Mutating a nanobody against a bacterial cold-shock domain

The surface this nanobody covers is a stretch of beta sheet with exposed aromatic side chains, bordered by lysine-bearing loops. It belongs to the target, a bacterial protein containing a cold-shock domain (CSD). Nothing here comes from a binding experiment: every structure and outcome is a prediction.

Target sequence: MPTGRVKWFDPKKGYGFIIGEQGQDVFVHYSSIEGEGFRALKDGEVVSYDLVKGEKGDQARNVRRQPPGPQDSTAGSGDAGAGLSSPSS

Starting nanobody: QVQLQESGGGLVQPGGSLRLSCAASGSISSTYDMGWYRQPPGKQREWVATILSGGGTYYADSVKGRFAISRDNAKNTVYLQMNDLKPEDTAVYYCNAPDRWSISWGQGTQVTVSS

Folding the sequences together gives this model.
Amino acid sequence: MPTGRVKWFDPKKGYGFIIGEQGQDVFVHYSSIEGEGFRALKDGEVVSYDLVKGEKGDQARNVRRQPPGPQDSTAGSGDAGAGLSSPSS
Amino acid sequence: QVQLQESGGGLVQPGGSLRLSCAASGSISSTYDMGWYRQPPGKQREWVATILSGGGTYYADSVKGRFAISRDNAKNTVYLQMNDLKPEDTAVYYCNAPDRWSISWGQGTQVTVSS
């Protein structure tokens, strides 16, 4: 099952795009998002989906949110900027 | 403001075809997204198809392979060609277009598929 990262999703329009494994844009409509509650995605979120080839564009089906991996979206768990420890100090 | 007018609805037998039109007027760019939605009797409105400004076309599973969305930019008109119509396709069909301020909706056109 392919995975990708949400490029953008507009909850007002009800659709957006995923960046696929090959770097391609993959359309996602809110009706294709699995699960209960809000059928919306956040920009940058990692998702898994079924790829559907279309005549004029690729589309995602059965879109599922993935838990964040070791690499969190806003801050890494690695060195802080202070880990640079300026050599000139 | 964008104004939208649907047309082409009617009564048709199962297996038949109709072509819906959504004409846009007013202040509109030739690079807008357009969508078709439908509301079956007693049910919630559901997505049918979307055509994006870049030309990509996308469909709900229930209509894929039977419906085709297309655009004539010279006429600012989007079409929904509906083939192999089934009683389940009976609904009021609405088009919409997001612009930079709001999402515009048409008034709807009735499609009835009945033997």

Residues are numbered sequentially along each chain, without an antibody numbering scheme. The target's aromatic patch consists of Tyr15, Phe17 and Phe27, with Lys12, Lys13 and Lys56 in nearby loops. All mutations are in the binder, mostly in its binding loops, CDR1 to CDR3. Each trial is built on and compared with the working design, the best one so far.

1. Would you class G55A with Y59V, both in CDR2, as raising, lowering or preserving affinity? Result: Predicted affinity is lower. Binder Gly55 only grazes target Lys56, while binder Tyr59 hydrogen-bonds through its backbone to target Gln59. Valine could in principle keep that bond, but the variant has no reliable modelled pose, so the cause is unclear.

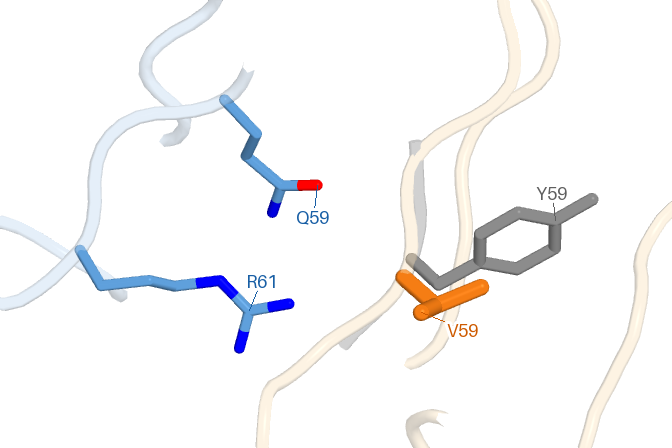
Y59V near target Gln59 and Arg61, with the old side chain gray, the new one orange and target residues blue. These views use one predicted model apiece and draw its polar contacts as dashes; a bond that most other predictions lack is treated as absent in the text.

2. If T50I is made in CDR2, does the nanobody lose grip? Result: No, its predicted grip tightens. Binder Thr50 rests against target Phe27, whereas isoleucine reaches Tyr15 as well, though binder Leu52 gives up its own Phe27 contact. Replacing a hydroxyl with more hydrocarbon probably suits these aromatic rings. T50I joins the working design.

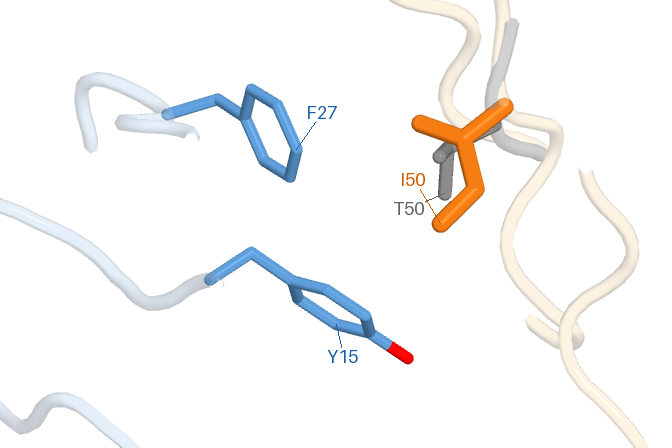
T50I with target Tyr15 and Phe27.

3. What does D99N, in CDR3, do to target engagement? Result: Probably little, as the prediction is about the same. Binder Asp99 only brushes target Lys13, while the neutral asparagine settles against it. The closer contact brings no clear benefit, and the working design keeps Asp99.

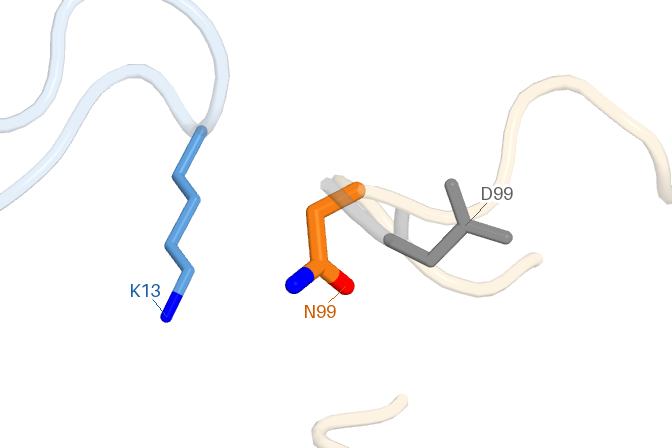
D99N beside target Lys13.

4. Do L52T in CDR2 and I103Q in CDR3 make a stronger or weaker binder? Result: Stronger, in the prediction. Binder Leu52 lies against target Tyr15 and Phe17, while the smaller threonine just skims Phe17. Neither residue at binder position 103 holds a steady contact here. Binder Asp33 regains the salt bridge to target Lys13 seen at the start, which may outweigh the lost packing. Neither mutation can be credited alone, and both are carried forward.

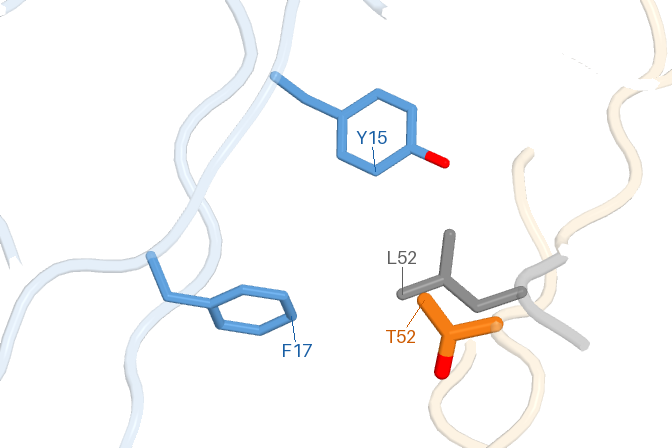
L52T with target Tyr15 and Phe17.

5. How would you categorise the effect of Y58M plus D99N on affinity? Result: A large predicted reduction. In CDR2, binder Tyr58 spreads across target Phe17, Phe27, Gly57 and Gln59, and the variant cannot be placed with confidence. Since D99N alone made little difference earlier, suspicion falls on trading a flat ring for flexible methionine.

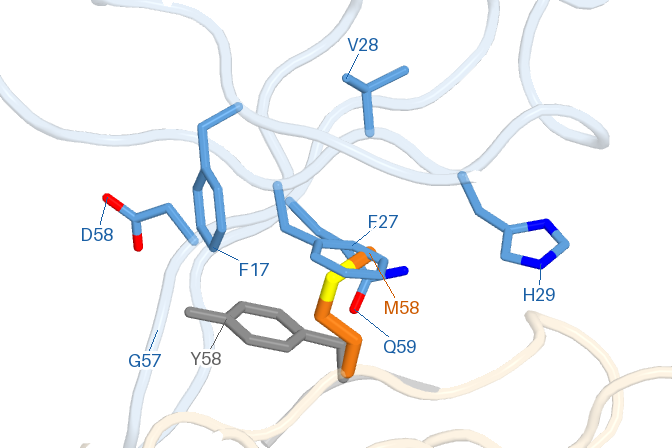
Y58M overlaid on the earlier pose, with target residues including Phe17, Phe27, Gly57 and Gln59.

6. Would Y58Q with P98Q loosen the nanobody's hold? Result: Yes, the modelled hold is far looser. Binder Tyr58 loses its ring, and so does Pro98, which sits in CDR3 against target Lys13 and Tyr15. No dependable pose emerges. Polar, mobile glutamine may be a poor packing substitute at either site.

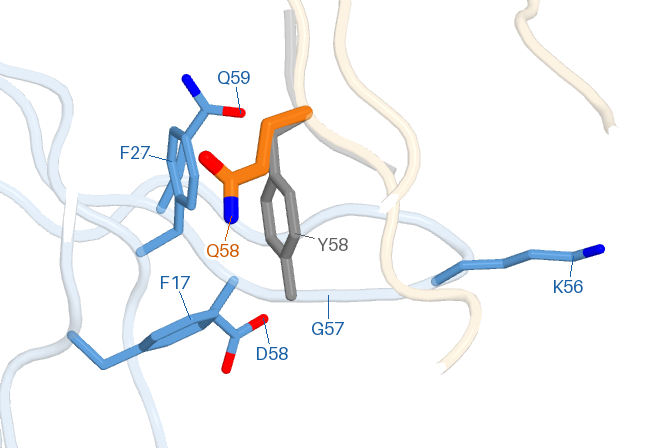
Y58Q laid onto the earlier pose, near target Phe17, Phe27 and Gln59.

7. What would you predict for engagement after G56S in CDR2 and P98I? Result: Probably much weaker engagement. Binder Gly56 lightly touches target Lys56, and Pro98 meets target Lys13 and Tyr15. The variant's placement is uncertain. Glycine permits unusual backbone angles and proline restricts them, so either mutation could disturb a loop's shape.

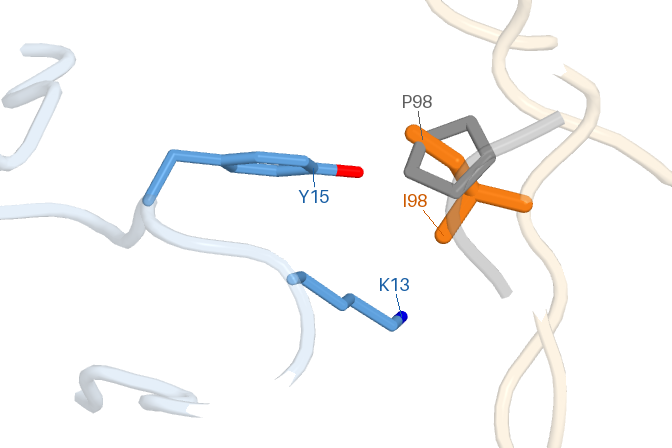
P98I with target Lys13 and Tyr15.

8. Is the binder stronger or weaker with I50T, which restores the original threonine? Result: Far weaker, by prediction. Binder position 50 keeps its contact with target Phe27 but loses Tyr15. The penalty is plainer in size than the earlier gain, perhaps because Thr52 now leaves more of the aromatic patch for Ile50 to cover.

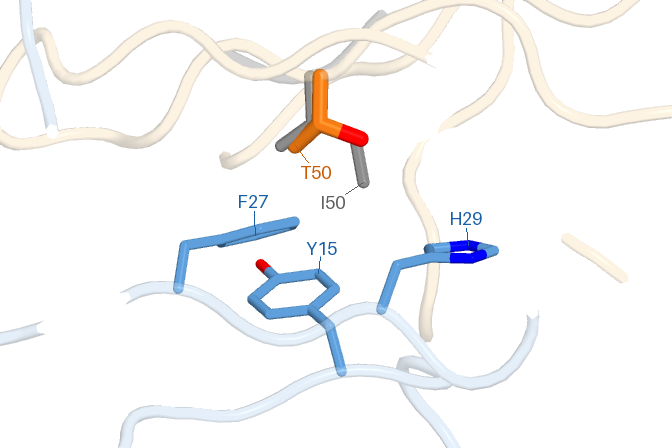
I50T among target Tyr15, Phe27 and His29.

9. Are P98T and D99N together affinity-enhancing, affinity-reducing or neutral? Result: Affinity-reducing, in the model. Binder Thr98 still leans on target Lys13 but lacks proline's contact with Tyr15. Binder Asn99, like the aspartate, hardly reaches Lys13. The lost aromatic contact is a plausible cause, though the pair leaves that unproven.

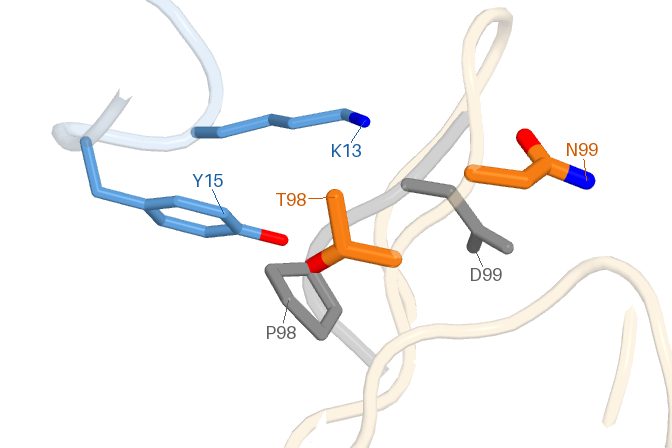
P98T and D99N beside target Lys13 and Tyr15.

10. If Y58R and D99E are made, does the grip slip? Result: Yes, the predicted grip slips a long way, and no convincing pose remains. Glutamate keeps the charge of binder Asp99, at the fringe of target Lys13. Arginine is the more drastic change, putting a positive charge where binder Tyr58 covers target Phe17 and Phe27, which may be costly to bury.

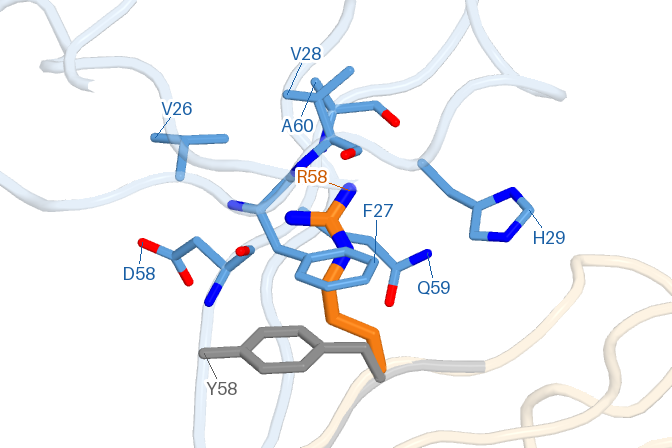
Y58R superimposed on the earlier pose, with target residues including Phe27, His29, Asp58 and Gln59.

11. How do T52D and Y59H affect engagement? Result: It is expected to weaken. Binder Asp52 grazes target Phe17 just as threonine does, and binder His59 preserves the backbone hydrogen bond to target Gln59. These contacts do not explain the decline, although a carboxylate beside the aromatic patch could be unfavorable.

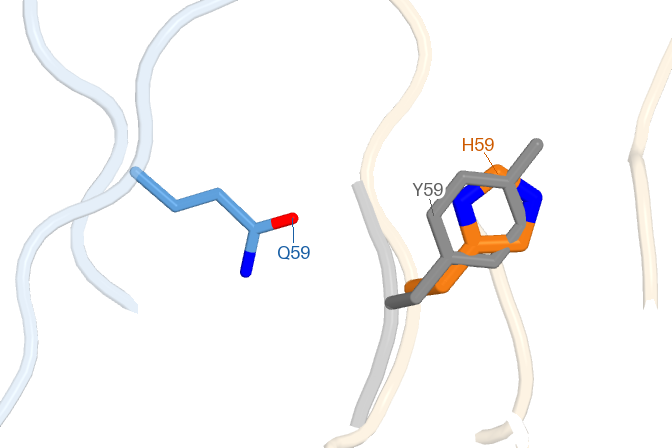
Y59H beside target Gln59.

12. Would you call the variant with I50H and G55Y stronger or weaker? Result: Much weaker, as computed. Polar histidine replaces binder Ile50 against target Tyr15 and Phe27, and bulky tyrosine replaces binder Gly55 near target Lys56. The model finds no trustworthy pose. A preference for hydrocarbon at position 50 would fit the threonine results, but tyrosine may share the blame.

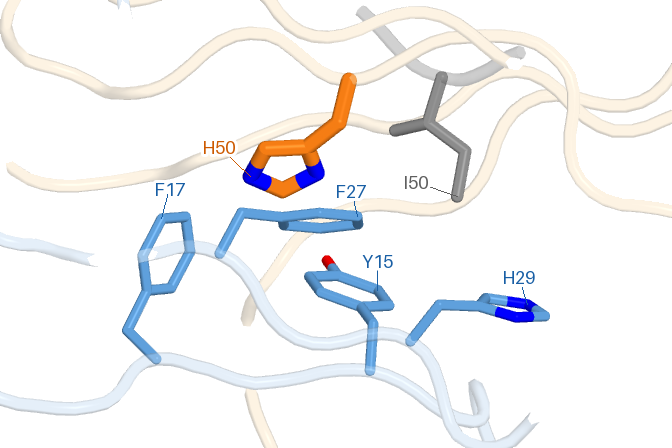
I50H among target Tyr15, Phe17, Phe27 and His29.

13. Which way do G56S and T57A, neighbors in CDR2, move affinity? Result: Sharply down, according to the prediction. Binder Ser56 adds a hydrogen bond to the backbone of target Lys56, which glycine only brushes. Binder Ala57 retains threonine's backbone hydrogen bond and packing with that lysine. The contacts cannot account for the drop, and an extra hydrogen bond is evidently no guarantee of improvement.

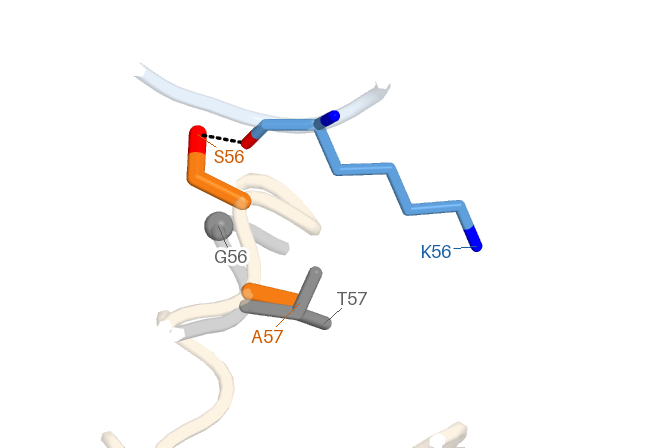
G56S and T57A with target Lys56.

14. Does P98D cost the nanobody its grip? Result: The predicted grip becomes far looser. An acid near target Lys12 and Lys13 might look attractive, but it replaces the proline that fits against target Lys13 and Tyr15, and no secure pose is found. This single mutation suggests that proline's packing or rigidity matters more than a complementary charge.

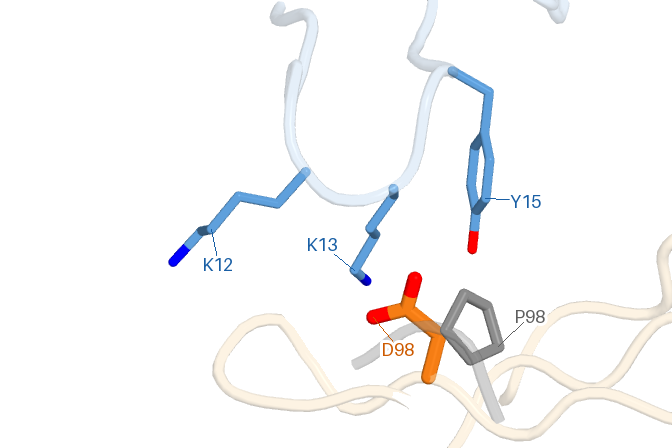
P98D near target Lys12, Lys13 and Tyr15.

15. What happens to engagement with G55F and G56Q? Result: It probably weakens. Both new side chains remain at the margin of target Lys56, as the binder's glycines do. The contacts offer no explanation, but the added bulk gains no packing, and the loop may prefer glycine's freedom.

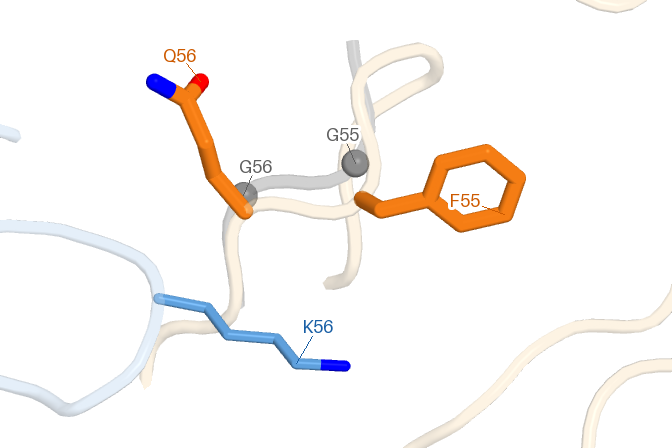
G55F and G56Q near target Lys56.

16. Stronger or weaker: where do D33I in CDR1 and Y58L leave the binder? Result: Far weaker in the model, with no credible pose. Binder Asp33 forms a salt bridge with target Lys13 and both hydrogen-bonds to and rests on Tyr15. Isoleucine can make neither polar bond, while leucine lacks the broad face binder Tyr58 presents to target Phe17 and Phe27. Either loss could be responsible.

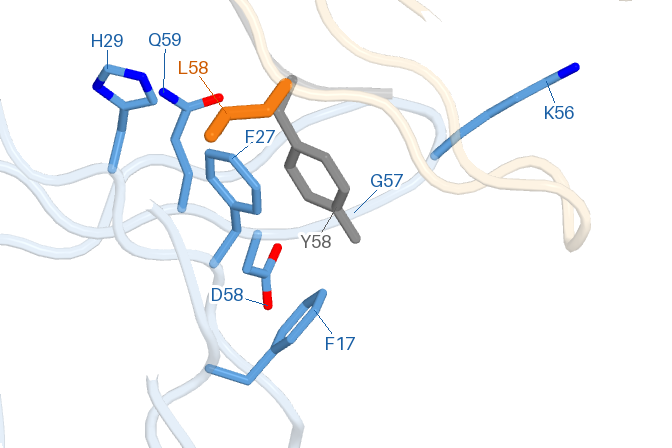
Y58L placed on the earlier pose, with target residues including Phe17, Phe27, Gly57 and Gln59.

17. How would you class T57A combined with D99N? Result: Predicted to enhance affinity. Binder Ala57 gives up threonine's packing on target Lys56 but keeps the backbone hydrogen bond. Binder position 99 moves from grazing target Lys13 to resting on Lys12. Binder Arg100 gains a backbone hydrogen bond with Lys12 and contact with target Gly14, and binder Thr52 now meets target Tyr15. A better-seated CDR3 may explain the gain, but it belongs to the pair, and both mutations enter the working design.

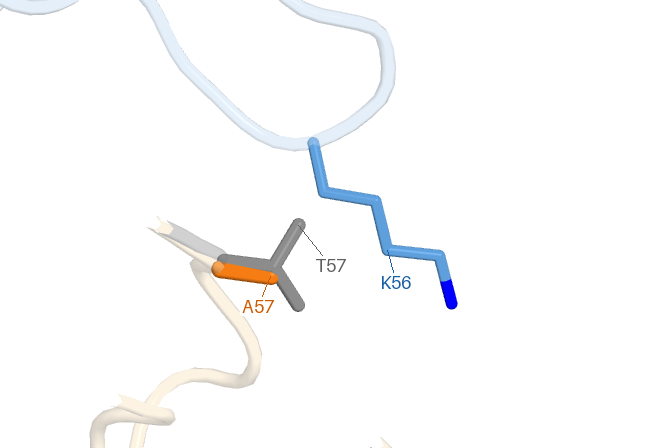
T57A beside target Lys56.

18. Would D33I with T52I loosen the grip? Result: Yes, by a large predicted margin, and the pose is unresolved. Isoleucine removes binder Asp33's bonds to target Lys13 and Tyr15, and adds bulk where binder Thr52 meets Tyr15. Losing the polar anchor is a likely cause, though D33I is never tried alone.

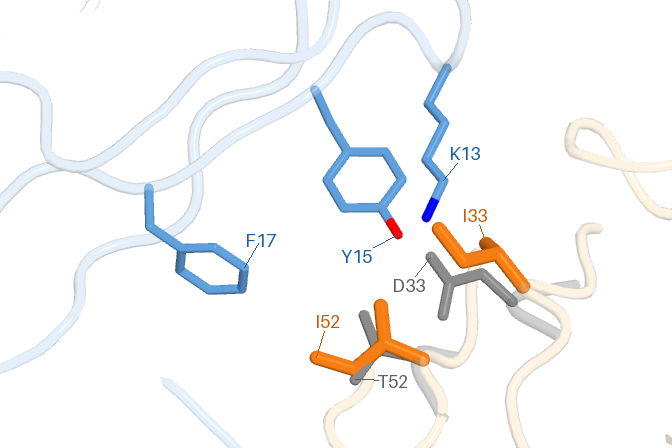
D33I and T52I overlaid on the earlier pose, with target Lys13, Tyr15 and Phe17.

The best design overall comes from trial 17 and carries T50I, L52T, T57A, D99N and I103Q. It is predicted to bind far better than the starting nanobody, with a confidently modelled interface.

Final nanobody: QVQLQESGGGLVQPGGSLRLSCAASGSISSTYDMGWYRQPPGKQREWVAIITSGGGAYYADSVKGRFAISRDNAKNTVYLQMNDLKPEDTAVYYCNAPNRWSQSWGQGTQVTVSS

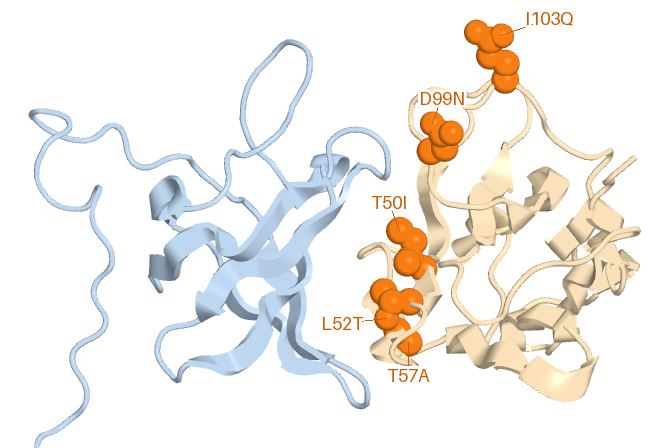
The final complex, with the target pale blue, the binder pale orange and the side chains changed from the start as orange spheres.

So what does this target want? On its aromatic patch, the predictions favor hydrophobic isoleucine at binder position 50, against target Tyr15, and tyrosine at 58, across target Phe17 and Phe27. Every variant replacing Tyr58 fares far worse, though each carries a second mutation. Small threonine suits binder position 52, and framework Trp47 covers target Phe27 and His29.

Around the patch, the predictions favor an acid at binder position 33, bonded to target Lys13 and Tyr15, and proline at 98. In the final model, binder Asn99, Arg100 and Trp101 gather around target Lys12, with the last two also reaching target Phe38. Binder Ala57 and Tyr59 make backbone hydrogen bonds to target Lys56 and Gln59, and binder Asp61 pairs with target Arg61.

The predictions argue against polar residues at binder position 50 and against replacing Pro98. With less certainty, because the evidence comes from paired mutations, they also discourage losing the ring at 58, the acid at 33 or the tyrosine at 59, and adding side chains to Gly55 or Gly56.